Refining a nanobody against a bacterial methyltransferase

The target is a bacterial type 11 methyltransferase, or possibly one domain of it: MPHRCPWYLGYVLINPLRKLLQHPAKLLTPHVRPGFRVLEPGPGMGYFTLELARLVGPTGKVHVVDIEPRMLSALGRRAESKGLEKRIDMRLGRETSLGVGDLPGEIDFVLAFAVVHELGDAANFFREAAAAMKSGATLLLAEPAGHVSEALFAEECAAAKIAGLVAVDRPDIWRSHAAVFAKP

The starting binder is a nanobody, numbered sequentially along its chain: QVQLVESGGGLVQAGGSLRLSCAASGRTDGNYLTGWFRQAPGKEREFVAVVSPNGGFTDYAHSVKGRFTISRDNAKNTVYLQMNSLKPEDTAVYYCAVIVLIFIPMAYFYWGQGTQVTVSS

Predicted structure:
Amino acid sequence: MPHRCPWYLGYVLINPLRKLLQHPAKLLTPHVRPGFRVLEPGPGMGYFTLELARLVGPTGKVHVVDIEPRMLSALGRRAESKGLEKRIDMRLGRETSLGVGDLPGEIDFVLAFAVVHELGDAANFFREAAAAMKSGATLLLAEPAGHVSEALFAEECAAAKIAGLVAVDRPDIWRSHAAVFAKP
Amino acid sequence: QVQLVESGGGLVQAGGSLRLSCAASGRTDGNYLTGWFRQAPGKEREFVAVVSPNGGFTDYAHSVKGRFTISRDNAKNTVYLQMNSLKPEDTAVYYCAVIVLIFIPMAYFYWGQGTQVTVSS
């Protein structure tokens, strides 16, 4: 099931969430510390990716996964122009897998921003993400409220809970449904 | 450190009710969540319910929503789980947990020793 390429998700949804994308540090600073290993599926244009790379610092890492190789190439060029490429591990994913099976228990934070509703198998996404997360790590799930209904968001949250994650907060994020999960 | 003591478990008939209590000691900063998890024999520990210190945030597992209610009494530093309409599949050891968010952005989980709930058909 193809079918919701992260690149067009970025373009389609960017306008309602533009305020967040213009100030990515404000969204991310509560969740990220220097030295963190971060997972960001579906980085799109890399608005959050570059800020995550700055926040984790030279000893941290941002693992990004996209199914579109040209999106990863463009992100790599932007990262290089900012001197951040060494902090970013770009991975080509599959429709059925994040491709992070080599990172069990290694991730400190997962950013799932405007991505889960595009996946054909949210349950598998949360299973793989949870397996990669350290005990005590957190995941921010956020979806654009004008595009993703409360009912669909609740289904995504249920999938996260089935994967063993615990909802610990419902942050107020502009024009979004959002939840923070922690891994026991 | 946080110390958690669960009580209120026991044997109950299907359709019945139980109220679990979790008394916490050693916690003073108030920046935490308290919740309940359960573990049936041969299964992974699973989330049941969670509540914030002011009661403003709660969440429930889908399997218990509408039947279980979490609440807290801050004067007694105690969290309760009211379990109604109990089913045999609710049989498990129930664990109280405190989820501490002091070291943002990390969450730390502290666990009680558990209390057995057995629901007979």
């Amino acid at each position: 099931m193809p079918h919701r390429c992260p690149w067009y998700l970025g373009y389609v949804l960017i306008n309602p969430l533009r305020k967040l994308l213009q100030h990515p540090a404000k969204l991310l600073t509560p969740h990220v510390r220097p030295g963190f290993r971060v997972l960001e599926p579906g980085p799109g244009m890399g608005y959050f990716t570059l800020e995550l790379a700055r926040l984790v610092g030279p000893t941290g890492k941002v693992h990004v996964v996209d199914i579109e190789p040209r999106m990863l190439s463009a992100l790599g060029r932007r990262a290089e122009s900012k001197g951040l490429e060494k902090r970013i591990d770009m991975r080509l994913g599959r429709e059925t897998s994040l491709g992070v099976g080599d990172l069990p228990g290694e991730i400190d934070f997962v950013l799932a921003f405007a991505v889960v509703h595009e996946l054909g198998d949210a349950a598998n996404f949360f299973r793989e993400a949870a397996a990669a997360m350290k005990s005590g790590a957190t995941l921010l799930l956020a979806e654009p409220a004008g595009h993703v209904s409360e009912a669909l968001f609740a289904e995504e949250c249920a999938a996260a809970k089935i994967a063993g994650l615990v909802a610990v907060d419902r942050p107020d994020i502009w024009r979004s449904h959002a939840a923070v999960f922690a891994k026991p | 450190q946080v110390q958690l003591v669960e009580s209120g478990g026991g044997l109950v008939q299907a359709g019945g009710s139980l109220r679990l209590s979790c008394a916490a000691s050693g916690r003073t900063d108030g920046n935490y969540l308290t919740g309940w998890f359960r573990q049936a024999p041969g299964k992974e520990r699973e989330f049941v319910a969670v509540v914030s210190p002011n009661g403003g945030f709660t969440d429930y597992a889908h399997s218990v929503k509408g039947r279980f209610t979490i609440s807290r009494d801050n004067a007694k530093n105690t969290v309760y789980l009211q379990m109604n309409s109990l089913k045999p599949e609710d049989t498990a050891v129930y664990y109280c947990a405190v989820i501490v968010l002091i070291f943002i952005p990390m969450a730390y989980f502290y666990w009680g020793q558990g209390t057995q709930v057995t629901v007979s058909s």

All structures and binding effects here are computed predictions, not measurements.

Suppose the binder's Phe109 is changed to Val. Is it predicted to bind more poorly? Yes, far more poorly. In the starting design, this ring in the CDR3 loop rests against the target's Ala182, Lys183 and Pro184. Valine probably cannot cover that patch, and the candidate has no reliable position on the target.

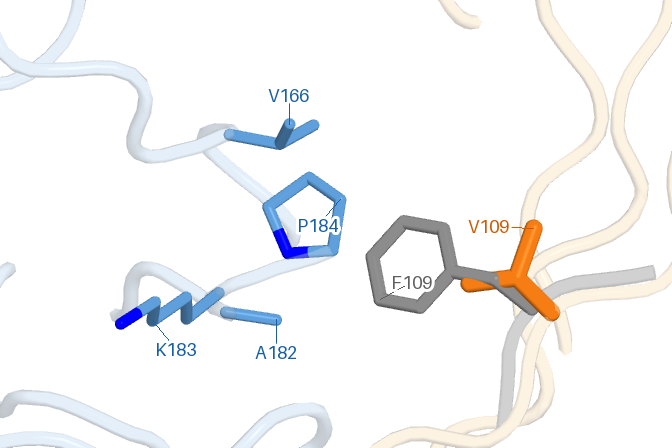
Phe109 to Val overlaid on the earlier pose, with the old side chain gray, the new one orange, and target Val166, Ala182, Lys183 and Pro184 blue. Only one of the repeated predictions is pictured each time, with dashes for its possible hydrogen bonds; the text goes by what most predictions agree on, which may be fewer bonds.

Is predicted binding better after Val50 to Ile, Ile99 to Glu, Pro105 to Ile and Phe109 to Tyr? No, it is much worse. Val50 in CDR2 only grazes the target, but in CDR3, Ile99 meets target Val168 and Pro105 meets target His31, Arg33 and Phe36. A charge beside Val168 may be costly, though the new arrangement is too uncertain to tell.

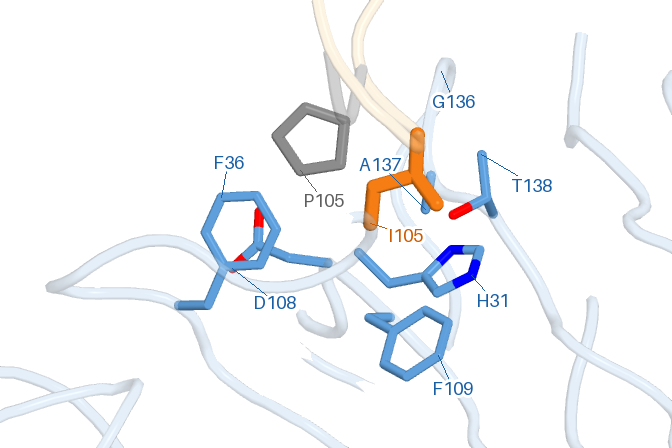
Pro105 to Ile, overlaid on the earlier pose near target His31, Phe36 and Thr138.

Do Phe57 to Ile, Asp59 to Glu, Ile99 to Leu and Ala107 to Trp together hurt or help? They hurt predicted binding badly. In CDR2, Phe57 lies across target residues Ala167 to Arg170, and Asp59 forms a salt bridge with target Lys161. In CDR3, Ala107 makes a backbone-to-backbone hydrogen bond with target Gly136. Bulky tryptophan might disrupt that close approach, but no dependable structure emerges to show it.

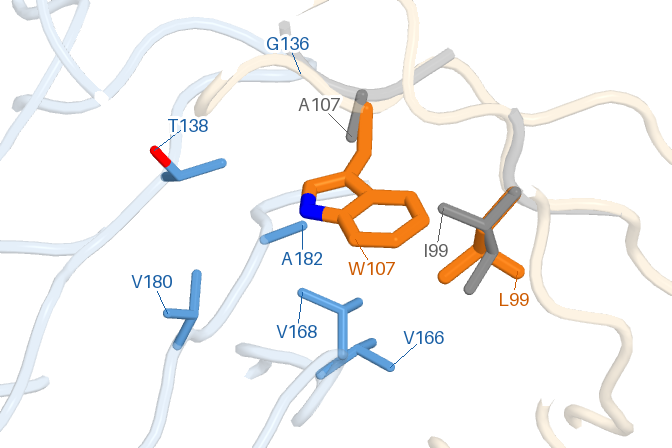
Ala107 to Trp and Ile99 to Leu, overlaid on the earlier pose near target Gly136, Val168 and Ala182.

Leu33 to Glu, Ile104 to Val, Pro105 to Tyr and Phe109 to Pro: good idea or bad? Bad, as predicted binding drops steeply and the docking becomes uncertain. Ile104 makes little contact to begin with, whereas Leu33 in CDR1 sits against target Val168. Charging that nonpolar contact and removing the Phe109 ring are both plausible causes.

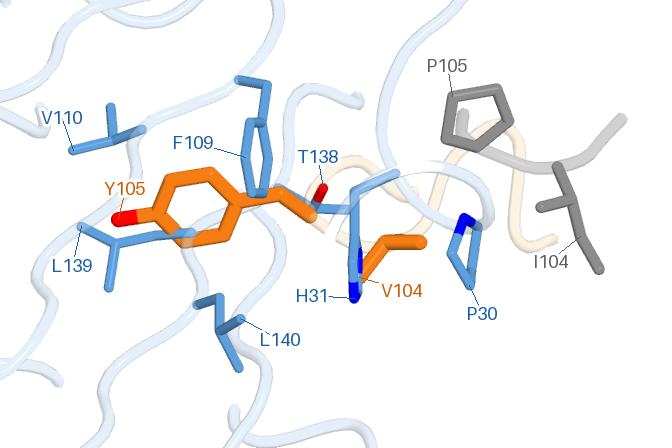
Pro105 to Tyr and Ile104 to Val, overlaid on the earlier pose near target Pro30, His31 and Thr138.

Where does Phe109 to Tyr alone land relative to the running best, still the starting design? Far below it in predicted binding, with no trustworthy placement. Tyrosine adds only a hydroxyl, which suggests that the patch around target Ala182 and Pro184 lacks either room or a partner for a polar tip.

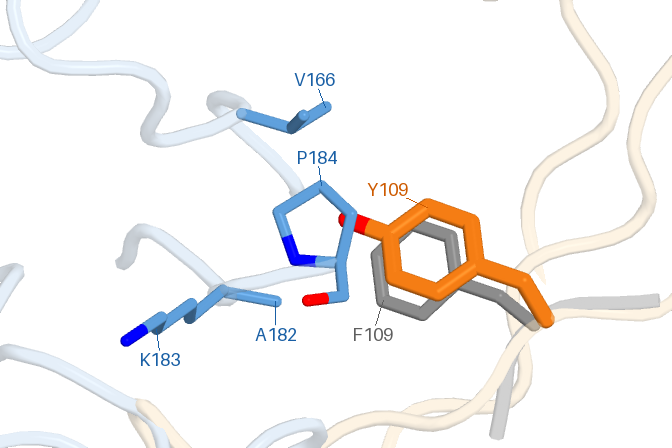
Phe109 to Tyr, overlaid on the earlier pose near target Val166, Ala182, Lys183 and Pro184.

Suppose the binder carries Ile99 to Tyr and Ala107 to Ile. Does binding suffer? Yes, severely, according to the prediction. Both substitutions add bulk at existing contacts, with target Val168 and Gly136 respectively. Crowding is a reasonable guess, although the candidate cannot be placed with confidence.

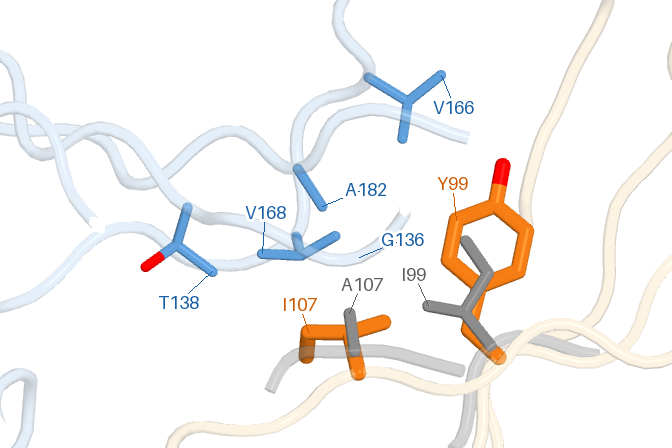
Ala107 to Ile and Ile99 to Tyr, with target Gly136, Val166, Val168 and Ala182.

Is binding expected to improve after Ala107 to Thr? No, it is about unchanged. Threonine keeps the backbone bond to target Gly136, adds another hydrogen bond there and nestles against Gly136 and Ala182. Elsewhere, binder Tyr60 loses its hydrogen bond to target Lys161, and Ile99 loses contact with target Val168. These effects may cancel, and the starting design stays.

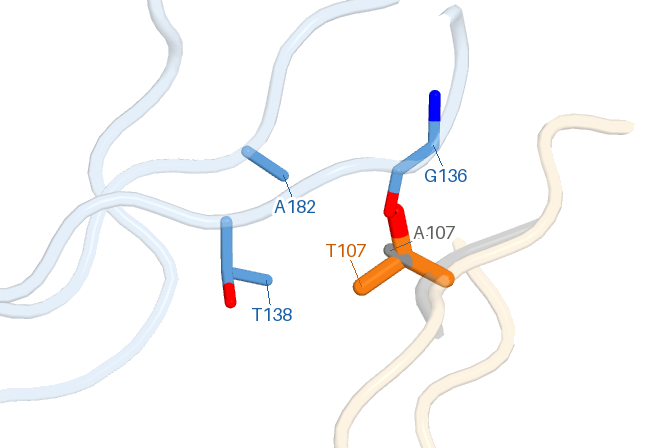
Ala107 to Thr, with target Gly136, Thr138 and Ala182.

Does pairing Ile104 to Asp with Phe109 to Glu hurt or help? It hurts predicted binding greatly and leaves no credible complex. Glutamate puts a charge where the ring meets target Ala182 and Pro184, a likely mismatch, though the aspartate's share is unknown.

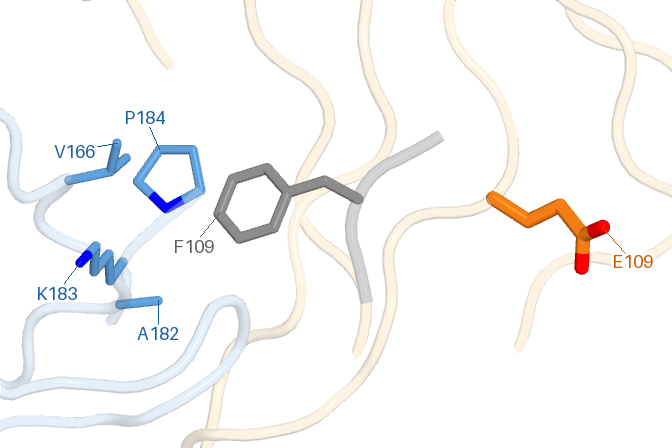
Phe109 to Glu, overlaid on the earlier pose near target Val166, Ala182, Lys183 and Pro184.

How about Ile104 to Pro, good idea or bad? Good: predicted affinity rises sharply, making this the running best. Isoleucine only brushes target Pro30 and Arg33, while proline settles against Arg33. Its binder neighbor Pro105 trades contact with Arg33 for Pro30. Proline restricts the backbone, so it may hold CDR3 in a shape that fits this target loop.

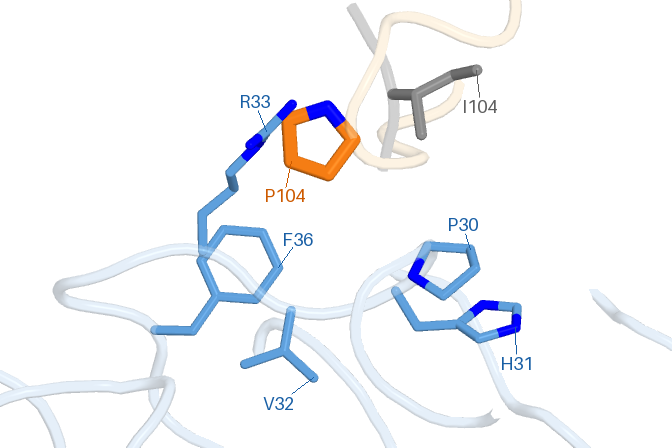
Ile104 to Pro, with target Pro30, His31, Val32, Arg33 and Phe36.

Where does Pro104 to Leu land against this new running best? Below it in predicted binding, so proline stays. Leucine gives up the packing against target Arg33 for a backbone hydrogen bond, and Pro105 shifts from target Pro30 back to Arg33. Binder Met106 gains contact with target Ala137, apparently too little to compensate. Loop shape seems to matter more here than hydrophobic bulk.

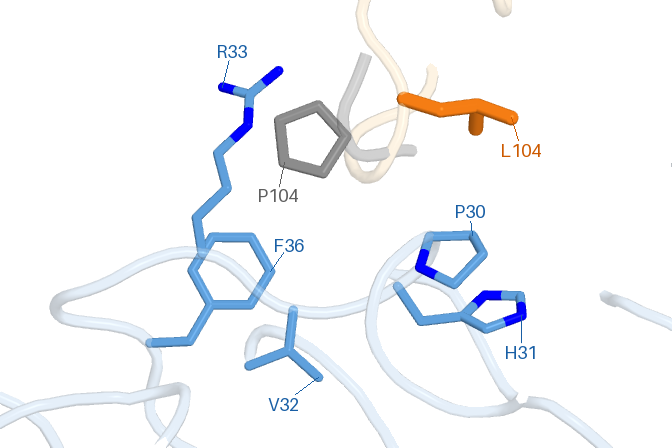
Pro104 to Leu, with target Pro30, His31, Val32, Arg33 and Phe36.

Suppose Leu33 to Ala, Phe57 to Met, Asp59 to Leu and Phe109 to Tyr arrive together. Is the predicted binding poorer? Yes, by a wide margin, with no settled docking. The candidate shortens a side chain touching target Val168, removes the ring over Ala167 to Arg170 and takes away the charge partner of target Lys161. It also includes the tyrosine that is damaging alone.

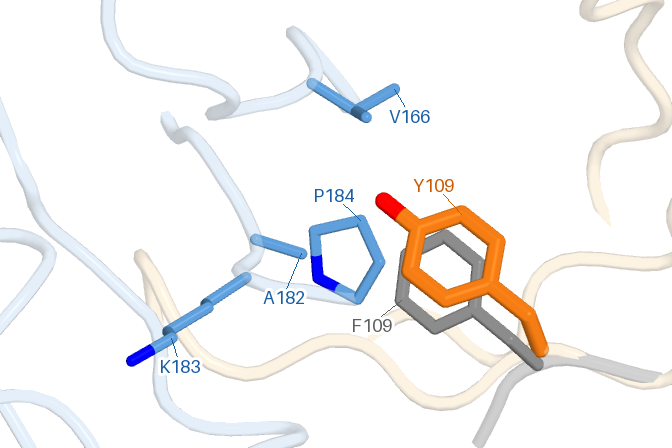
Phe109 to Tyr, overlaid on the earlier pose beside target Val166, Ala182, Lys183 and Pro184.

Is modelled binding better after Phe103 to Asp and Pro105 to Gly? Better, yes, and both are carried forward. In the running best, Phe103 leans on target Arg33, and Pro105 on target Pro30 and His31. Afterward, Asp103 has a backbone hydrogen bond to Arg33, and the Gly105 backbone bonds to that of Pro30. Glycine supplies the amide hydrogen that proline lacks, a possible explanation, though neither substitution is tested alone.

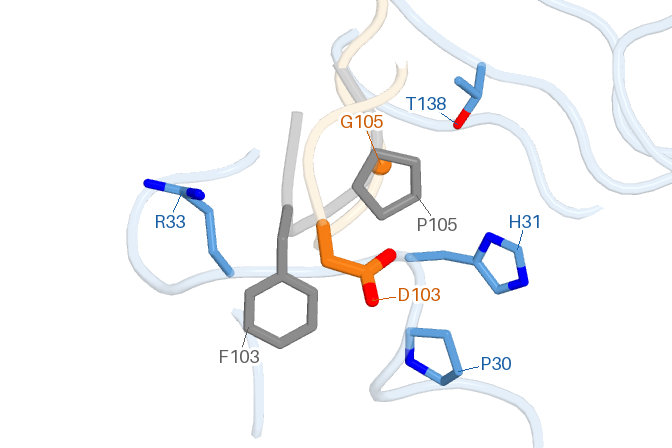
Pro105 to Gly and Phe103 to Asp, with target Pro30, His31, Arg33 and Thr138.

Do Leu101 to Arg, Ile102 to Leu, Met106 to Gly and Ala107 to Val, all in CDR3, hurt or help? They help predicted binding and join the running best. Arg101 keeps leucine's contact with target Val168 and adds a salt bridge to Asp169, as suits a long side chain with a positive tip. Val107 retains the bond to target Gly136 and reaches Ala182. Leu102 and Gly106 hardly touch the target.

The Met106 contact with target Arg33 disappears, and Gly105 replaces Asp103 in hydrogen bonding to that arginine. Binder Tyr60 and Pro104 also lose their links to target Lys161 and His31, respectively. The net gain belongs to the whole group.

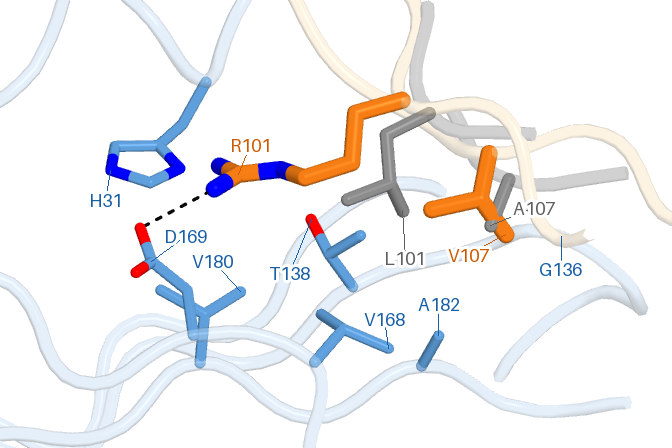
Ala107 to Val and Leu101 to Arg, with target Gly136, Val168, Asp169 and Ala182.

Leu33 to Tyr, Ile99 to Leu, Gly105 to Ser and Gly106 to Trp: good idea or bad? Bad, with a large fall in computed binding. Ser105 keeps the bond to target Pro30, Trp106 gains contacts including target Phe36 and Lys134, and Leu99 remains peripheral. However, Tyr33 only skims target Val168, and Phe57 loses its hold on target Ala167 to Asp169. New contacts around CDR3 apparently cannot make up for loosening this strand.

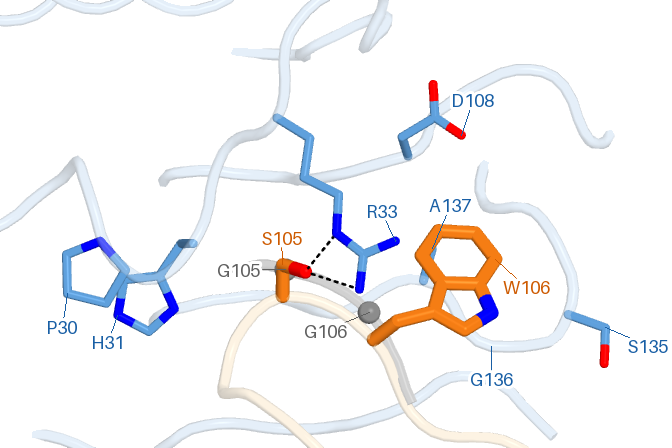
Gly105 to Ser and Gly106 to Trp, with target Pro30, His31, Arg33 and Gly136.

Where does a candidate with Leu33 to Arg, Phe57 to Ile, Asp59 to Ile and Arg101 to Lys land? Far below the running best in predicted binding. Ile57 has no steady contact, and the other new residues only graze the target. The salt bridges to target Lys161 and Asp169 both vanish, even though lysine keeps arginine's charge. A weaker grip around the same strand is the likely cause.

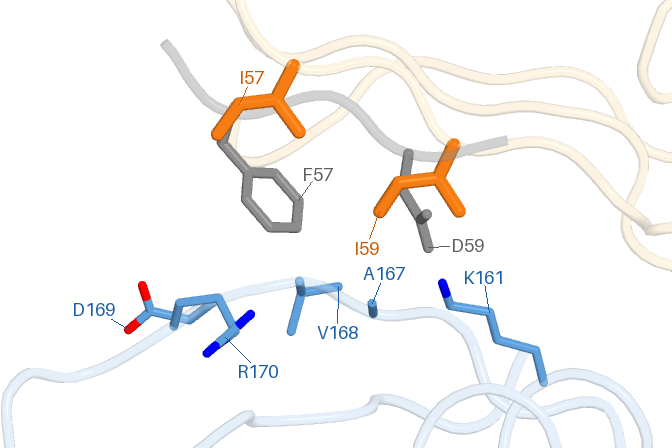
Phe57 to Ile and Asp59 to Ile, with target Lys161 and Ala167 to Arg170.

The best design overall combines Leu101 to Arg, Ile102 to Leu, Phe103 to Asp, Ile104 to Pro, Pro105 to Gly, Met106 to Gly and Ala107 to Val. It has a confidently modelled interface and is predicted to bind far better than the start: QVQLVESGGGLVQAGGSLRLSCAASGRTDGNYLTGWFRQAPGKEREFVAVVSPNGGFTDYAHSVKGRFTISRDNAKNTVYLQMNSLKPEDTAVYYCAVIVRLDPGGVYFYWGQGTQVTVSS

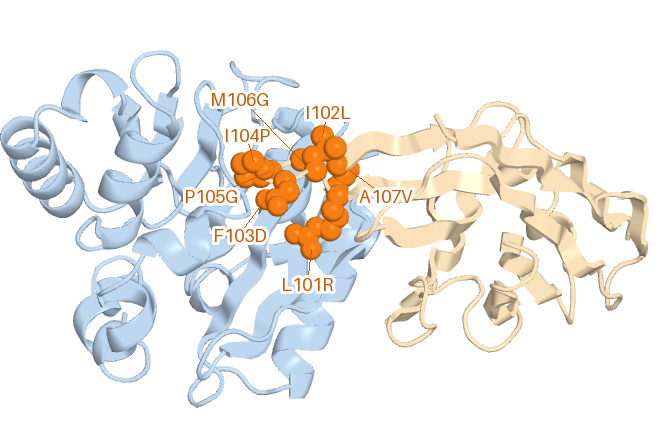
The final complex, with the target pale blue, the binder pale orange and the changed side chains as orange spheres.

The predictions favor nonpolar cover for the target strand around Val166 and Val168, supplied by binder Leu33, Phe57 and the untested framework residues Phe37 and Phe47. Complementary charges flank it, with Asp59 facing target Lys161 and Arg101 facing target Asp169, though the evidence for this region comes from grouped substitutions.

In CDR3, the clearest preferences are phenylalanine at 109, against target Lys183 and Pro184, and proline at 104, against the target loop from Pro30 to Arg33. Glycine at 105 suits backbone bonding to that loop, while a small residue at 107, such as alanine, threonine or valine, preserves the bond to target Gly136. The predictions argue against shrinking Phe109 or making it polar and, less directly, against charge at 33 or 99, bulk at 107, and gaining loop contacts at the strand's expense.